Mutating a helical minibinder against a JAB domain protein

Our target is a JAB domain-containing protein from Verrucomicrobiaceae, possibly a single domain of it.

Target sequence: MRFIVKDFKAVQVETSPRLTFDSADTPEGIYRFYTGNITNDPAYEADKERVIVVTYNTRLQITGWNLVSLGGLAEATCHPREVFRPVIVRAAHGFVLVHNHPSGDPSPSCADTRITRAIKDAADLLKINLLDHVIIGAPAPGRTPYYSFREGGMI

The site consists of two helical stretches and their adjoining loops. Facing it is a 68-residue minibinder, which makes contact through its first and third helices.

Starting binder: VRRRLRTYRSYAEAAMRRVPSNPELRRLLRELRSFEDDDDDDDDDIEALVDELADQLWAIAEERARRR

The predicted pose of the binder on its target:
Amino acid sequence: MRFIVKDFKAVQVETSPRLTFDSADTPEGIYRFYTGNITNDPAYEADKERVIVVTYNTRLQITGWNLVSLGGLAEATCHPREVFRPVIVRAAHGFVLVHNHPSGDPSPSCADTRITRAIKDAADLLKINLLDHVIIGAPAPGRTPYYSFREGGMI
Amino acid sequence: VRRRLRTYRSYAEAAMRRVPSNPELRRLLRELRSFEDDDDDDDDDIEALVDELADQLWAIAEERARRR
Repeated sequence: MRFIVKDFKAVQVETSPRLTFDSADTPEGIYRFYTGNITNDPAYEADKERVIVVTYNTRLQITGWNLVSLGGLAEATCHPREVFRPVIVRAAHGFVLVHNHPSGDPSPSCADTRITRAIKDAADLLKINLLDHVIIGAPAPGRTPYYSFREGGMI
Repeated sequence: VRRRLRTYRSYAEAAMRRVPSNPELRRLLRELRSFEDDDDDDDDDIEALVDELADQLWAIAEERARRR
């Protein structure tokens, strides 16, 4: 952990067996991980868009997460290199991108789609598994509070 | 740290299949193999090597994406 903490001074999250949802590798599991562990931080600001990377071992257990960007997935605020650095450092089997839309609408933008494809192409080249990209929104009648790129067929 | 060395090597080997003439990646792979053979290596040295590996792997992926 100290090795990883030194690489990612901005954010460190403890991986814990008590985070064992029924599955943390499903879109619903990722949503529960985010709302149960990240939004509970006293420093969390619901009105700001943030991008995190969640890393997984070969047993699909979460090994950690890192804040990558405050400001969404636009190239000016989220550099794909910063996504891969924690993935490589932790020797992750796979990873999930997660970001929130403060509006509450989890629908992906064109920019979200473009950078997700770029990250997927890079991950494939390196044989590292991009398991999903999940956008976190807010509960609304008749709509799930998240969007999954994997379930949407976009990756 | 030592459990992760094999995984770091795997990432580097996947990239080497794409750019076998890259001298920095070849050097990094050689250093990774050296650390796997030596039980006395410093964790700080391994950390520095991994950071450099991450930069090189991303540079390779970005260049290949631009080509198509």

All structures and binding changes here are computed predictions, not measurements. Each variant is compared with its parent, the best design so far. Mutations are always in the binder, and any residue numbered above 68 is the target's.

Can you tell whether Tyr11Arg + Asp43Ala + Leu57Phe damages the interface? Tyr11 lies against target Ile88, Ala91 and Ile128 and hydrogen-bonds to the Ala92 backbone. Leu57 touches Ile88 and Leu126, while Asp43 has no steady partner.

Prediction: Yes, binding likely suffers. The variant cannot be placed reliably on the target. A charge among nonpolar residues or crowding by the new ring could be responsible.

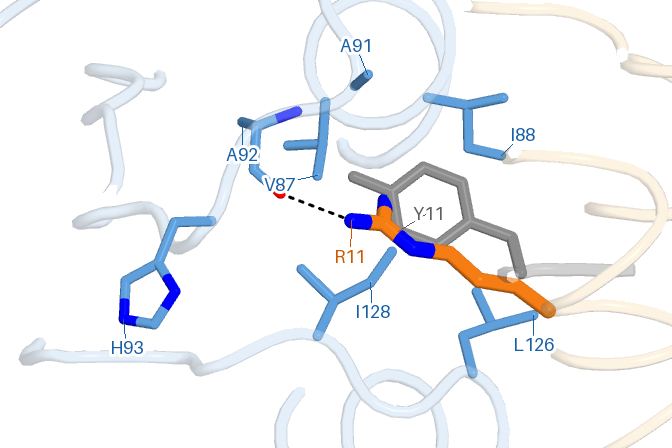
Tyr11Arg near target Ile88, Ala91 and Ile128, with the old side chain gray, the new one orange and target residues blue. Here and below, any dashes link polar atoms that lie close in one sampled model; the description keeps to bonds found in a majority of the models.

In what direction, if any, would Ala14Gly + Asp44Gln + Ala61Pro move binding? Ala14 rests on target Leu126 and Lys127, and Ala61 on Ala122. Asp44 makes no lasting contact.

Prediction: Downward, with no dependable binding arrangement. Glycine and proline both tend to destabilize helices, and here each falls in a helix that meets the target.

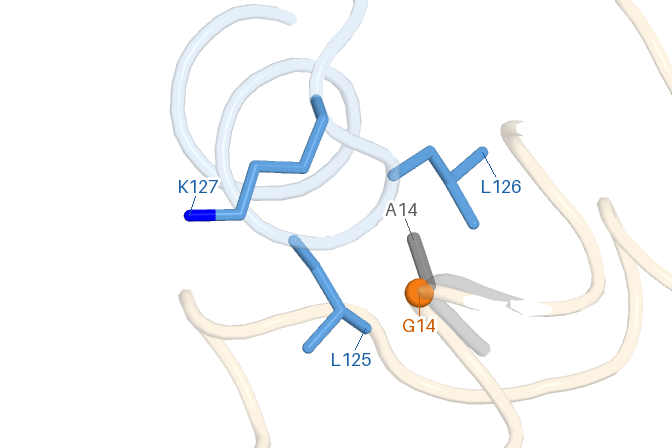
Ala14Gly, overlaid on the parent's pose, beside target Leu125, Leu126 and Lys127.

Suppose we could order Thr7Phe + Glu47Phe + Trp58Pro. Would it bind better or worse than the parent? Thr7 touches target Ala91, Glu47 forms a salt bridge with target Lys6, and Trp58 covers Pro80, Arg81, Phe84 and Ala122.

Prediction: Worse; modelled binding drops, and no clear placement emerges. Proline may disrupt the third helix, though the other mutations could contribute.

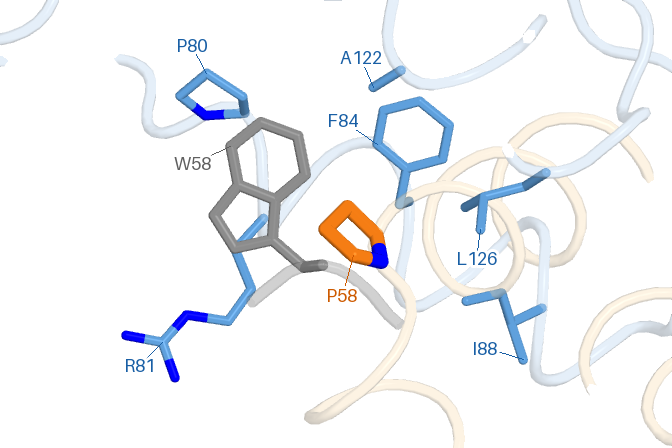
Trp58Pro, overlaid on the parent's pose, near target Pro80, Arg81 and Phe84.

Would Arg18Thr + Trp58Ile + Arg67Ser compromise the binder's hold? Arg18 leans on target Leu125, Trp58 occupies the patch around Phe84, and Arg67 has no steady contact.

Prediction: Unlikely; the hold is expected to tighten greatly, and this variant becomes the parent. Thr18 still touches Leu125, Ser67 stays free, and Ile58 meets Arg81, Arg85 and Ile88. The binder shifts, giving Tyr8 a hydrogen bond to the Ile88 backbone while Asp55 loses its salt bridge with Arg85. A smaller nonpolar residue at 58 may let the helices settle better, but we cannot credit one mutation alone.

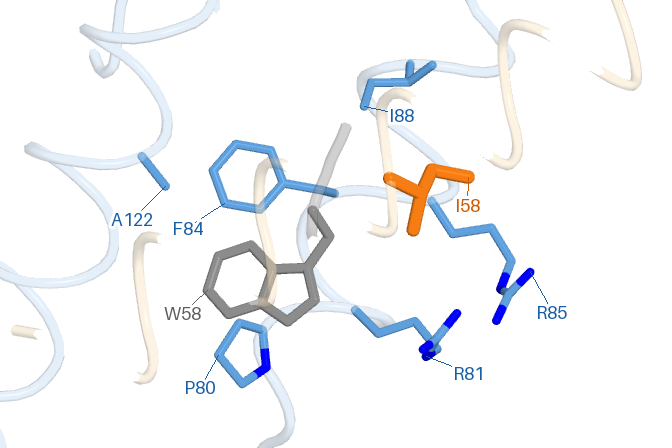
Trp58Ile among target Arg81, Phe84, Arg85 and Ile88.

Would Ala14Asp + Arg17Tyr + Leu57His hurt how this new parent sticks? Ala14 sits against target Leu126 and Lys127, Arg17 is near the like charge of Lys127, and Leu57 touches Ile88.

Prediction: Yes, it is predicted to hurt badly, leaving no trustworthy pose. Aspartate and histidine probably bring too much polarity to a largely greasy surface.

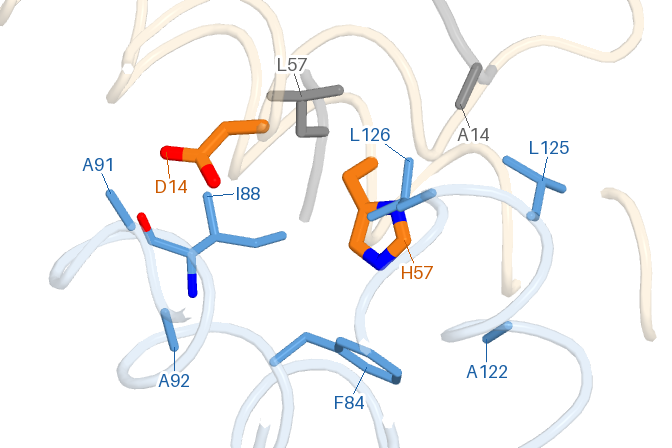
Ala14Asp + Leu57His, overlaid on the parent's pose, near target Ile88, Leu125 and Leu126.

Does Tyr8Lys damage the interface? Tyr8 lies against target Ile88 and Ala91 and hydrogen-bonds to the Ile88 backbone.

Prediction: Yes, predicted binding suffers severely, and the binder's placement becomes uncertain. A flexible, charged lysine seems a poor substitute for a flat ring on this nonpolar patch.

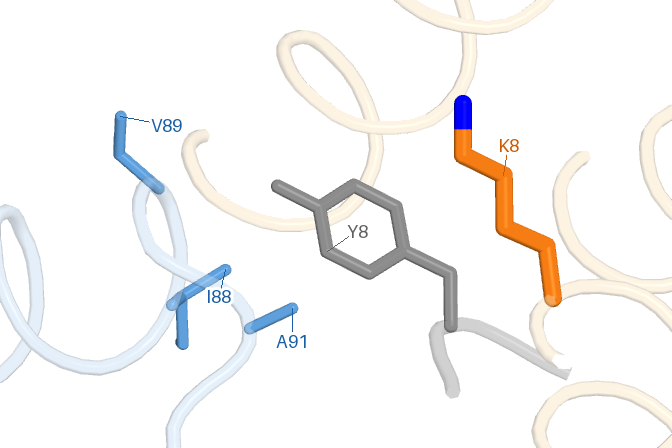
Tyr8Lys, overlaid on the parent's pose, beside target Ile88, Val89 and Ala91.

Which way, if at all, would Arg64Tyr move binding? Arg64 rests on target Ala122 and Leu125.

Prediction: Upward, and the mutation is carried forward. Tyr64 keeps both contacts and adds Asp121, although Tyr8 loses touch with Ala91. The ring plausibly covers this face of the target helix better than arginine's narrow chain.

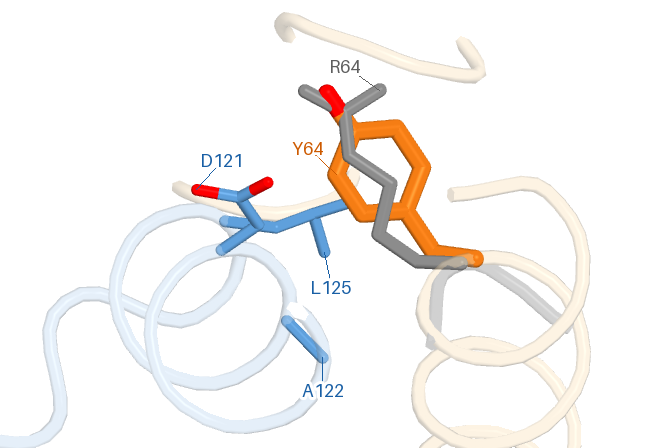
Arg64Tyr with target Asp121, Ala122 and Leu125.

With Tyr64 in place, would Tyr8Lys bind better or worse than the parent? Tyr8 now touches target Ile88 and hydrogen-bonds to the backbones of Ile88 and Val89.

Prediction: Far worse; computed binding falls, with no reliable arrangement. Tyr64 apparently cannot make up for what lysine costs on the first helix.

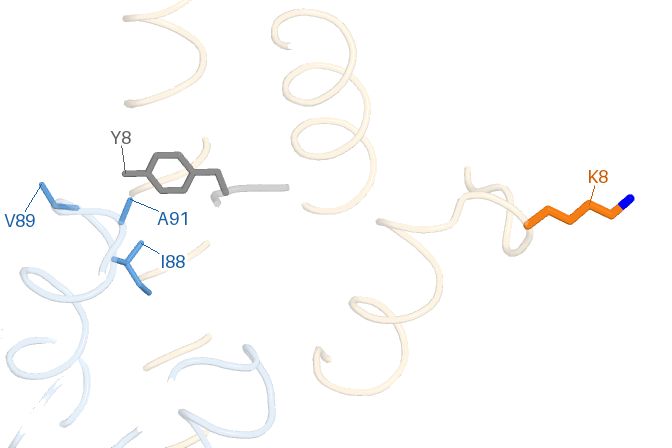
Tyr8Lys, overlaid on the Tyr64 parent's pose, near target Ile88, Val89 and Ala91.

Would Val1Met + Tyr8Lys + Asp55Glu compromise the hold? Of the old residues, only Tyr8 steadily engages the target, at Ile88 and Val89.

Prediction: Yes, the modelled hold weakens greatly. The binder shifts, Lys8 only grazes Val89, and Arg4 loses its hydrogen bond to that residue's backbone. Met1 stays free. Glu55 gains a salt bridge with Arg81, seemingly too little to offset the lost ring.

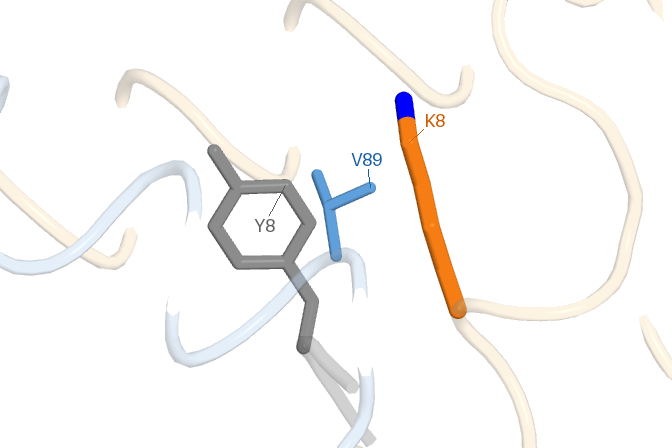
Tyr8Lys beside target Val89, with the parent overlaid on the variant's pose.

Would Leu57Gly + Ile58Leu + Ala61Glu hurt how the binder sticks? Leu57 touches target Ile88, Ile58 meets Arg81, Arg85 and Ile88, and Ala61 now faces Phe84.

Prediction: Yes, a large loss is expected, and no convincing pose appears. Glycine removes a nonpolar side chain and glutamate puts a charge against Phe84, so several causes are possible.

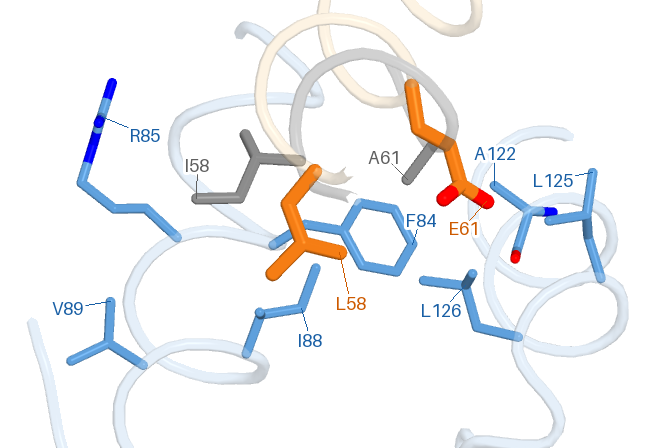
Ile58Leu + Ala61Glu, overlaid on the parent's pose, near target Phe84, Arg85 and Ile88.

Can you say whether Ala15Leu + Ile58Leu + Arg66Gln damages the interface? Ala15 brushes target Leu125 and Leu126, Ile58 spans Arg81, Arg85 and Ile88, and Arg66 hydrogen-bonds to His79.

Prediction: Yes, binding likely suffers heavily. Leu15 reaches Leu126, Leu58 meets Arg81 and Phe84, and Gln66 has no steady partner. The binder shifts, separating Tyr8 from Ile88 and Ala61 from Phe84. Added bulk at 15 or different branching at 58 may alter how the helices sit.

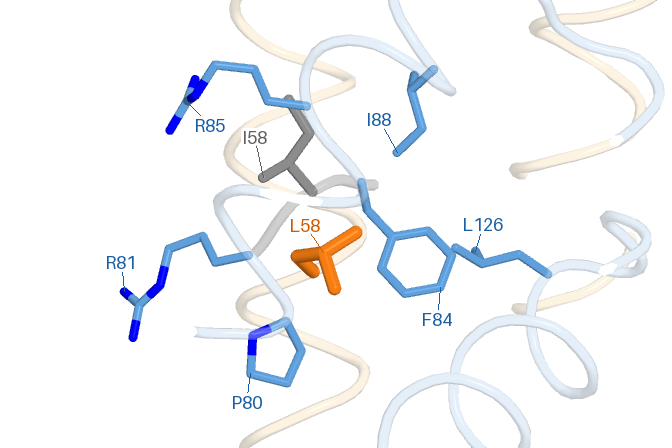
Ile58Leu among target Arg81, Phe84, Arg85 and Ile88.

In what direction would Ser10Gln + Phe35Val + Ala59Asp move binding? Ser10 just skims target Leu126, and the other two make no lasting contact.

Prediction: No direction; it stays about level, so we keep the parent. Gln10 and Val35 do not engage the target, while Asp59 forms a salt bridge with Arg81. Such a bridge may add little because both charges are already well served by water.

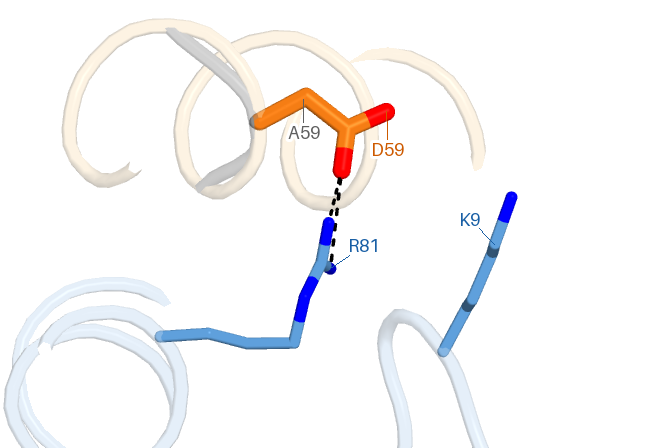
Ala59Asp with target Lys9 and Arg81.

If we ordered Thr7Arg, should we expect better or worse binding? Thr7 rests on target Ala91.

Prediction: Worse; computed binding drops. Yet Arg7 keeps Ala91 and adds His93, and Tyr8 regains Ala91. The contacts do not explain this result.

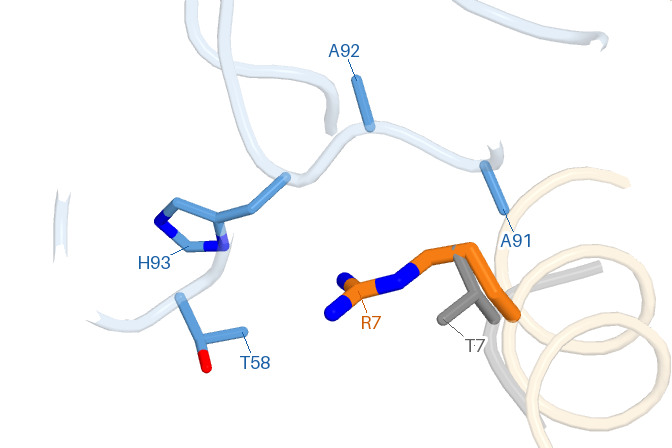
Thr7Arg near target Ala91, Ala92 and His93.

Would Thr7Arg + Tyr8Phe + Val50Leu compromise the hold? Thr7 touches target Ala91, Tyr8 hydrogen-bonds to the Ile88 and Val89 backbones, and Val50 has no steady contact.

Prediction: Unlikely; the hold probably stays about the same, and the parent remains. Arg7 meets Ala91 and His93, Phe8 lies on Ile88 and Ala91, and Leu50 stays free. One or both added mutations seem to offset Thr7Arg. Set beside the lysine variants, this suggests that the ring at 8 matters more than its hydroxyl.

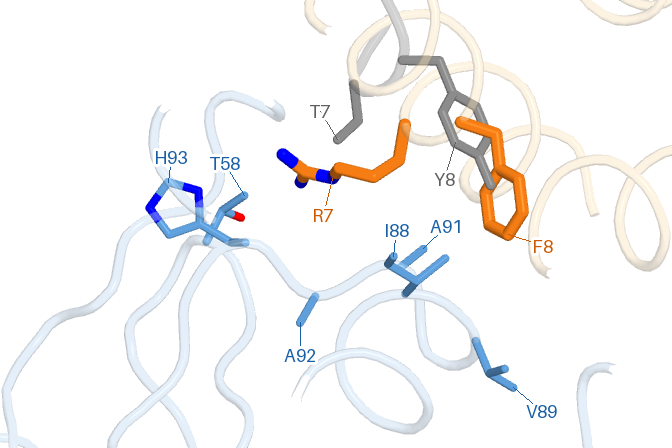
Thr7Arg + Tyr8Phe near target Ile88, Val89, Ala91 and His93.

Would Ala61Glu alone hurt how the binder sticks? The methyl group of Ala61 sits against target Phe84.

Prediction: Yes, it is predicted to hurt greatly, leaving no reliable placement. This snug, nonpolar spot probably cannot accommodate a longer, charged side chain.

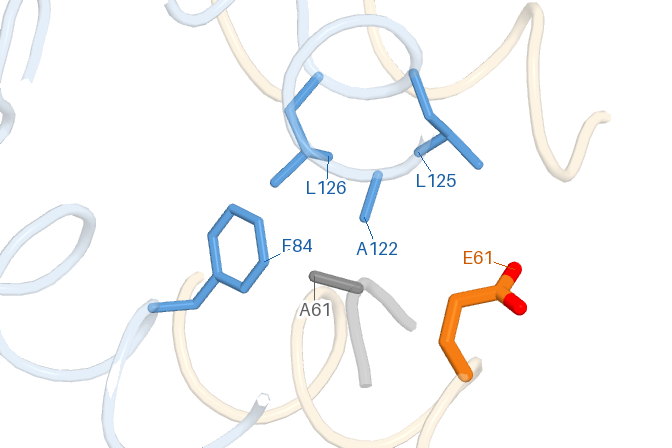
Ala61Glu, overlaid on the parent's pose, near target Phe84, Ala122 and Leu126.

Does Glu62Trp + Ala65Trp + Arg68Tyr damage the interface? Glu62 touches target Pro80 and forms a salt bridge with Arg81. Ala65 meets Pro80 and Ala118, and Arg68 meets Ala118 and Asp121.

Prediction: Yes, binding likely suffers. Trp62 keeps only Pro80, Trp65 finds no steady partner, and Tyr68 touches Arg114 and Ala118. Tyr8 and Ile58 both lose Ile88, though Ala54 gains it. The missing salt bridge and the added bulk may each contribute.

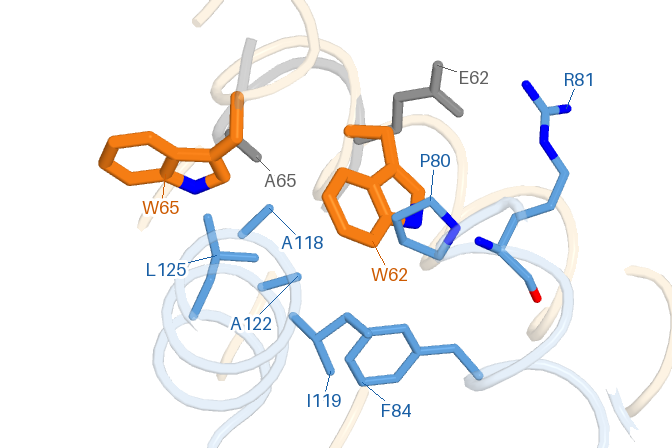
Glu62Trp + Ala65Trp near target Pro80, Arg81 and Ala118, with the parent overlaid on the variant's pose.

Which way would Val1Tyr + Arg4Ala + Ile60Ala move binding? Val1 is free, Arg4 touches target Ala91 and hydrogen-bonds to the Val89 backbone, and Ile60 grazes Leu125.

Prediction: Sharply downward. Tyr1, Ala4 and Ala60 only brush Val89, Ala91 and Leu125, respectively, and Tyr8 trades Ile88 for Ala91. Losing Arg4's hydrogen bond is a plausible cause, though it is not tested alone.

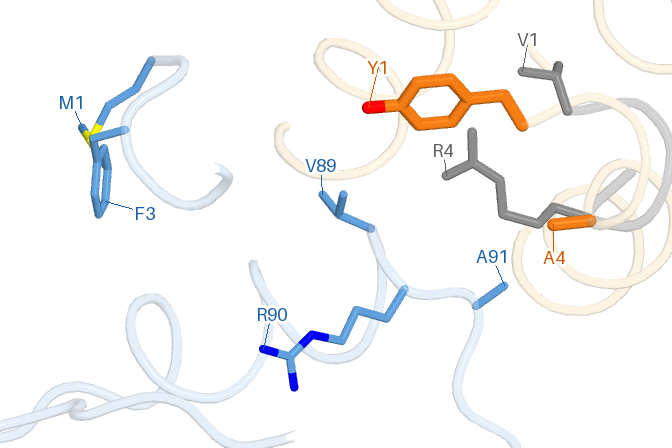
Val1Tyr + Arg4Ala near target Val89, Arg90 and Ala91.

Would Arg66Gln by itself bind better or worse than the parent? Arg66 hydrogen-bonds to target His79 but lies near the positive charge of Arg81.

Prediction: Worse; modelled binding drops. Gln66 makes no lasting contact, so the His79 bond may be worth more than any relief from repulsion. The drop is smaller than with Ala15Leu + Ile58Leu + Arg66Gln, suggesting that at least one of those leucines also carries a cost.

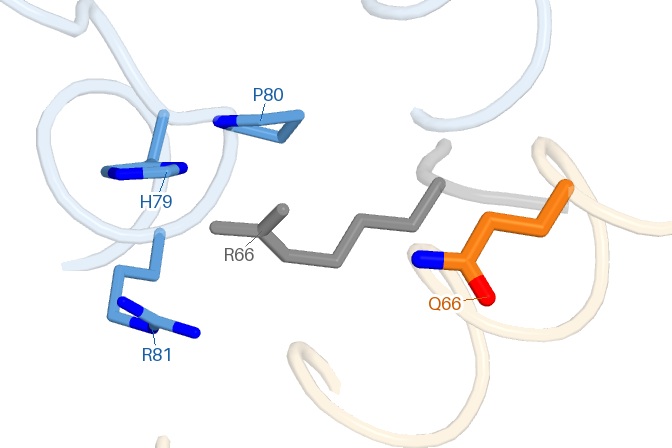
Arg66Gln with target His79, Pro80 and Arg81.

Would Arg17Asn hurt how the binder sticks? Arg17 sits close to target Lys127, another positive residue.

Prediction: Yes, it is predicted to hurt. Asn17 has no steady partner, and Tyr8 regains Ala91. Removing a like charge might be expected to help, so the contacts leave this unexplained.

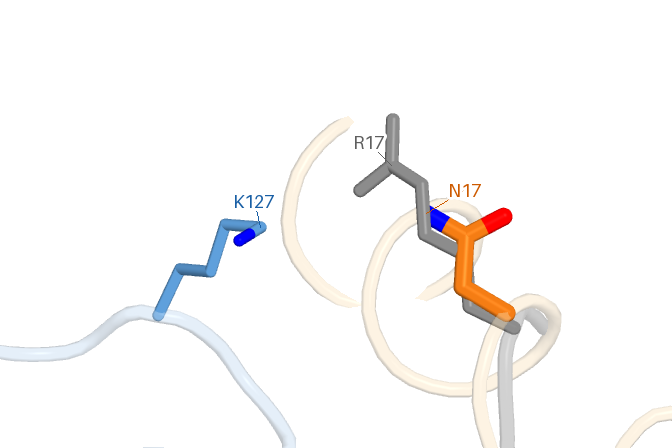
Arg17Asn beside target Lys127.

The best design overall therefore carries Arg18Thr + Trp58Ile + Arg64Tyr + Arg67Ser. It is predicted to bind far better than the starting binder, with a confidently modelled interface.

Final binder: VRRRLRTYRSYAEAAMRTVPSNPELRRLLRELRSFEDDDDDDDDDIEALVDELADQLIAIAEEYARSR

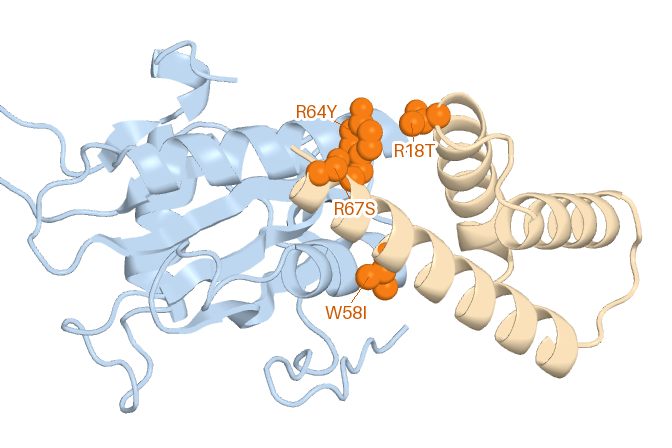
The whole final complex, with the target pale blue, the binder pale orange and side chains that differ from the start as orange spheres.

So what does this target want? On the binder's first helix, the predictions favor aromatic rings at 8 and 11 against the target patch around Ile88 and Ala91, with Arg4 reaching the Val89 backbone. Threonine at 7 and arginine at 17 are preferred to the single replacements tried. Ala14 and Thr18 offer compact side chains to target Leu125 through Lys127, although positions 4, 11, 14 and 18 are changed only in combinations.

On the third helix, the predictions favor nonpolar Leu57 and Ile58 against target Ile88, a small Ala61 against Phe84, and tyrosine at 64 over Asp121, Ala122 and Leu125. Glu62 pairs with target Arg81, a small Ala65 fits by Pro80 and Ala118, and Arg66 bonds to His79. The evidence is most direct for 61, 64 and 66, each changed alone.

The predictions argue against lysine at 8 and glutamate at 61 and, less directly, against other charges on the nonpolar face, proline or glycine in the contacting helices, and bulky rings at 58, 62 and 65. They favor a close fit of both helices, and an added salt bridge or a removed like charge is no guarantee of improvement.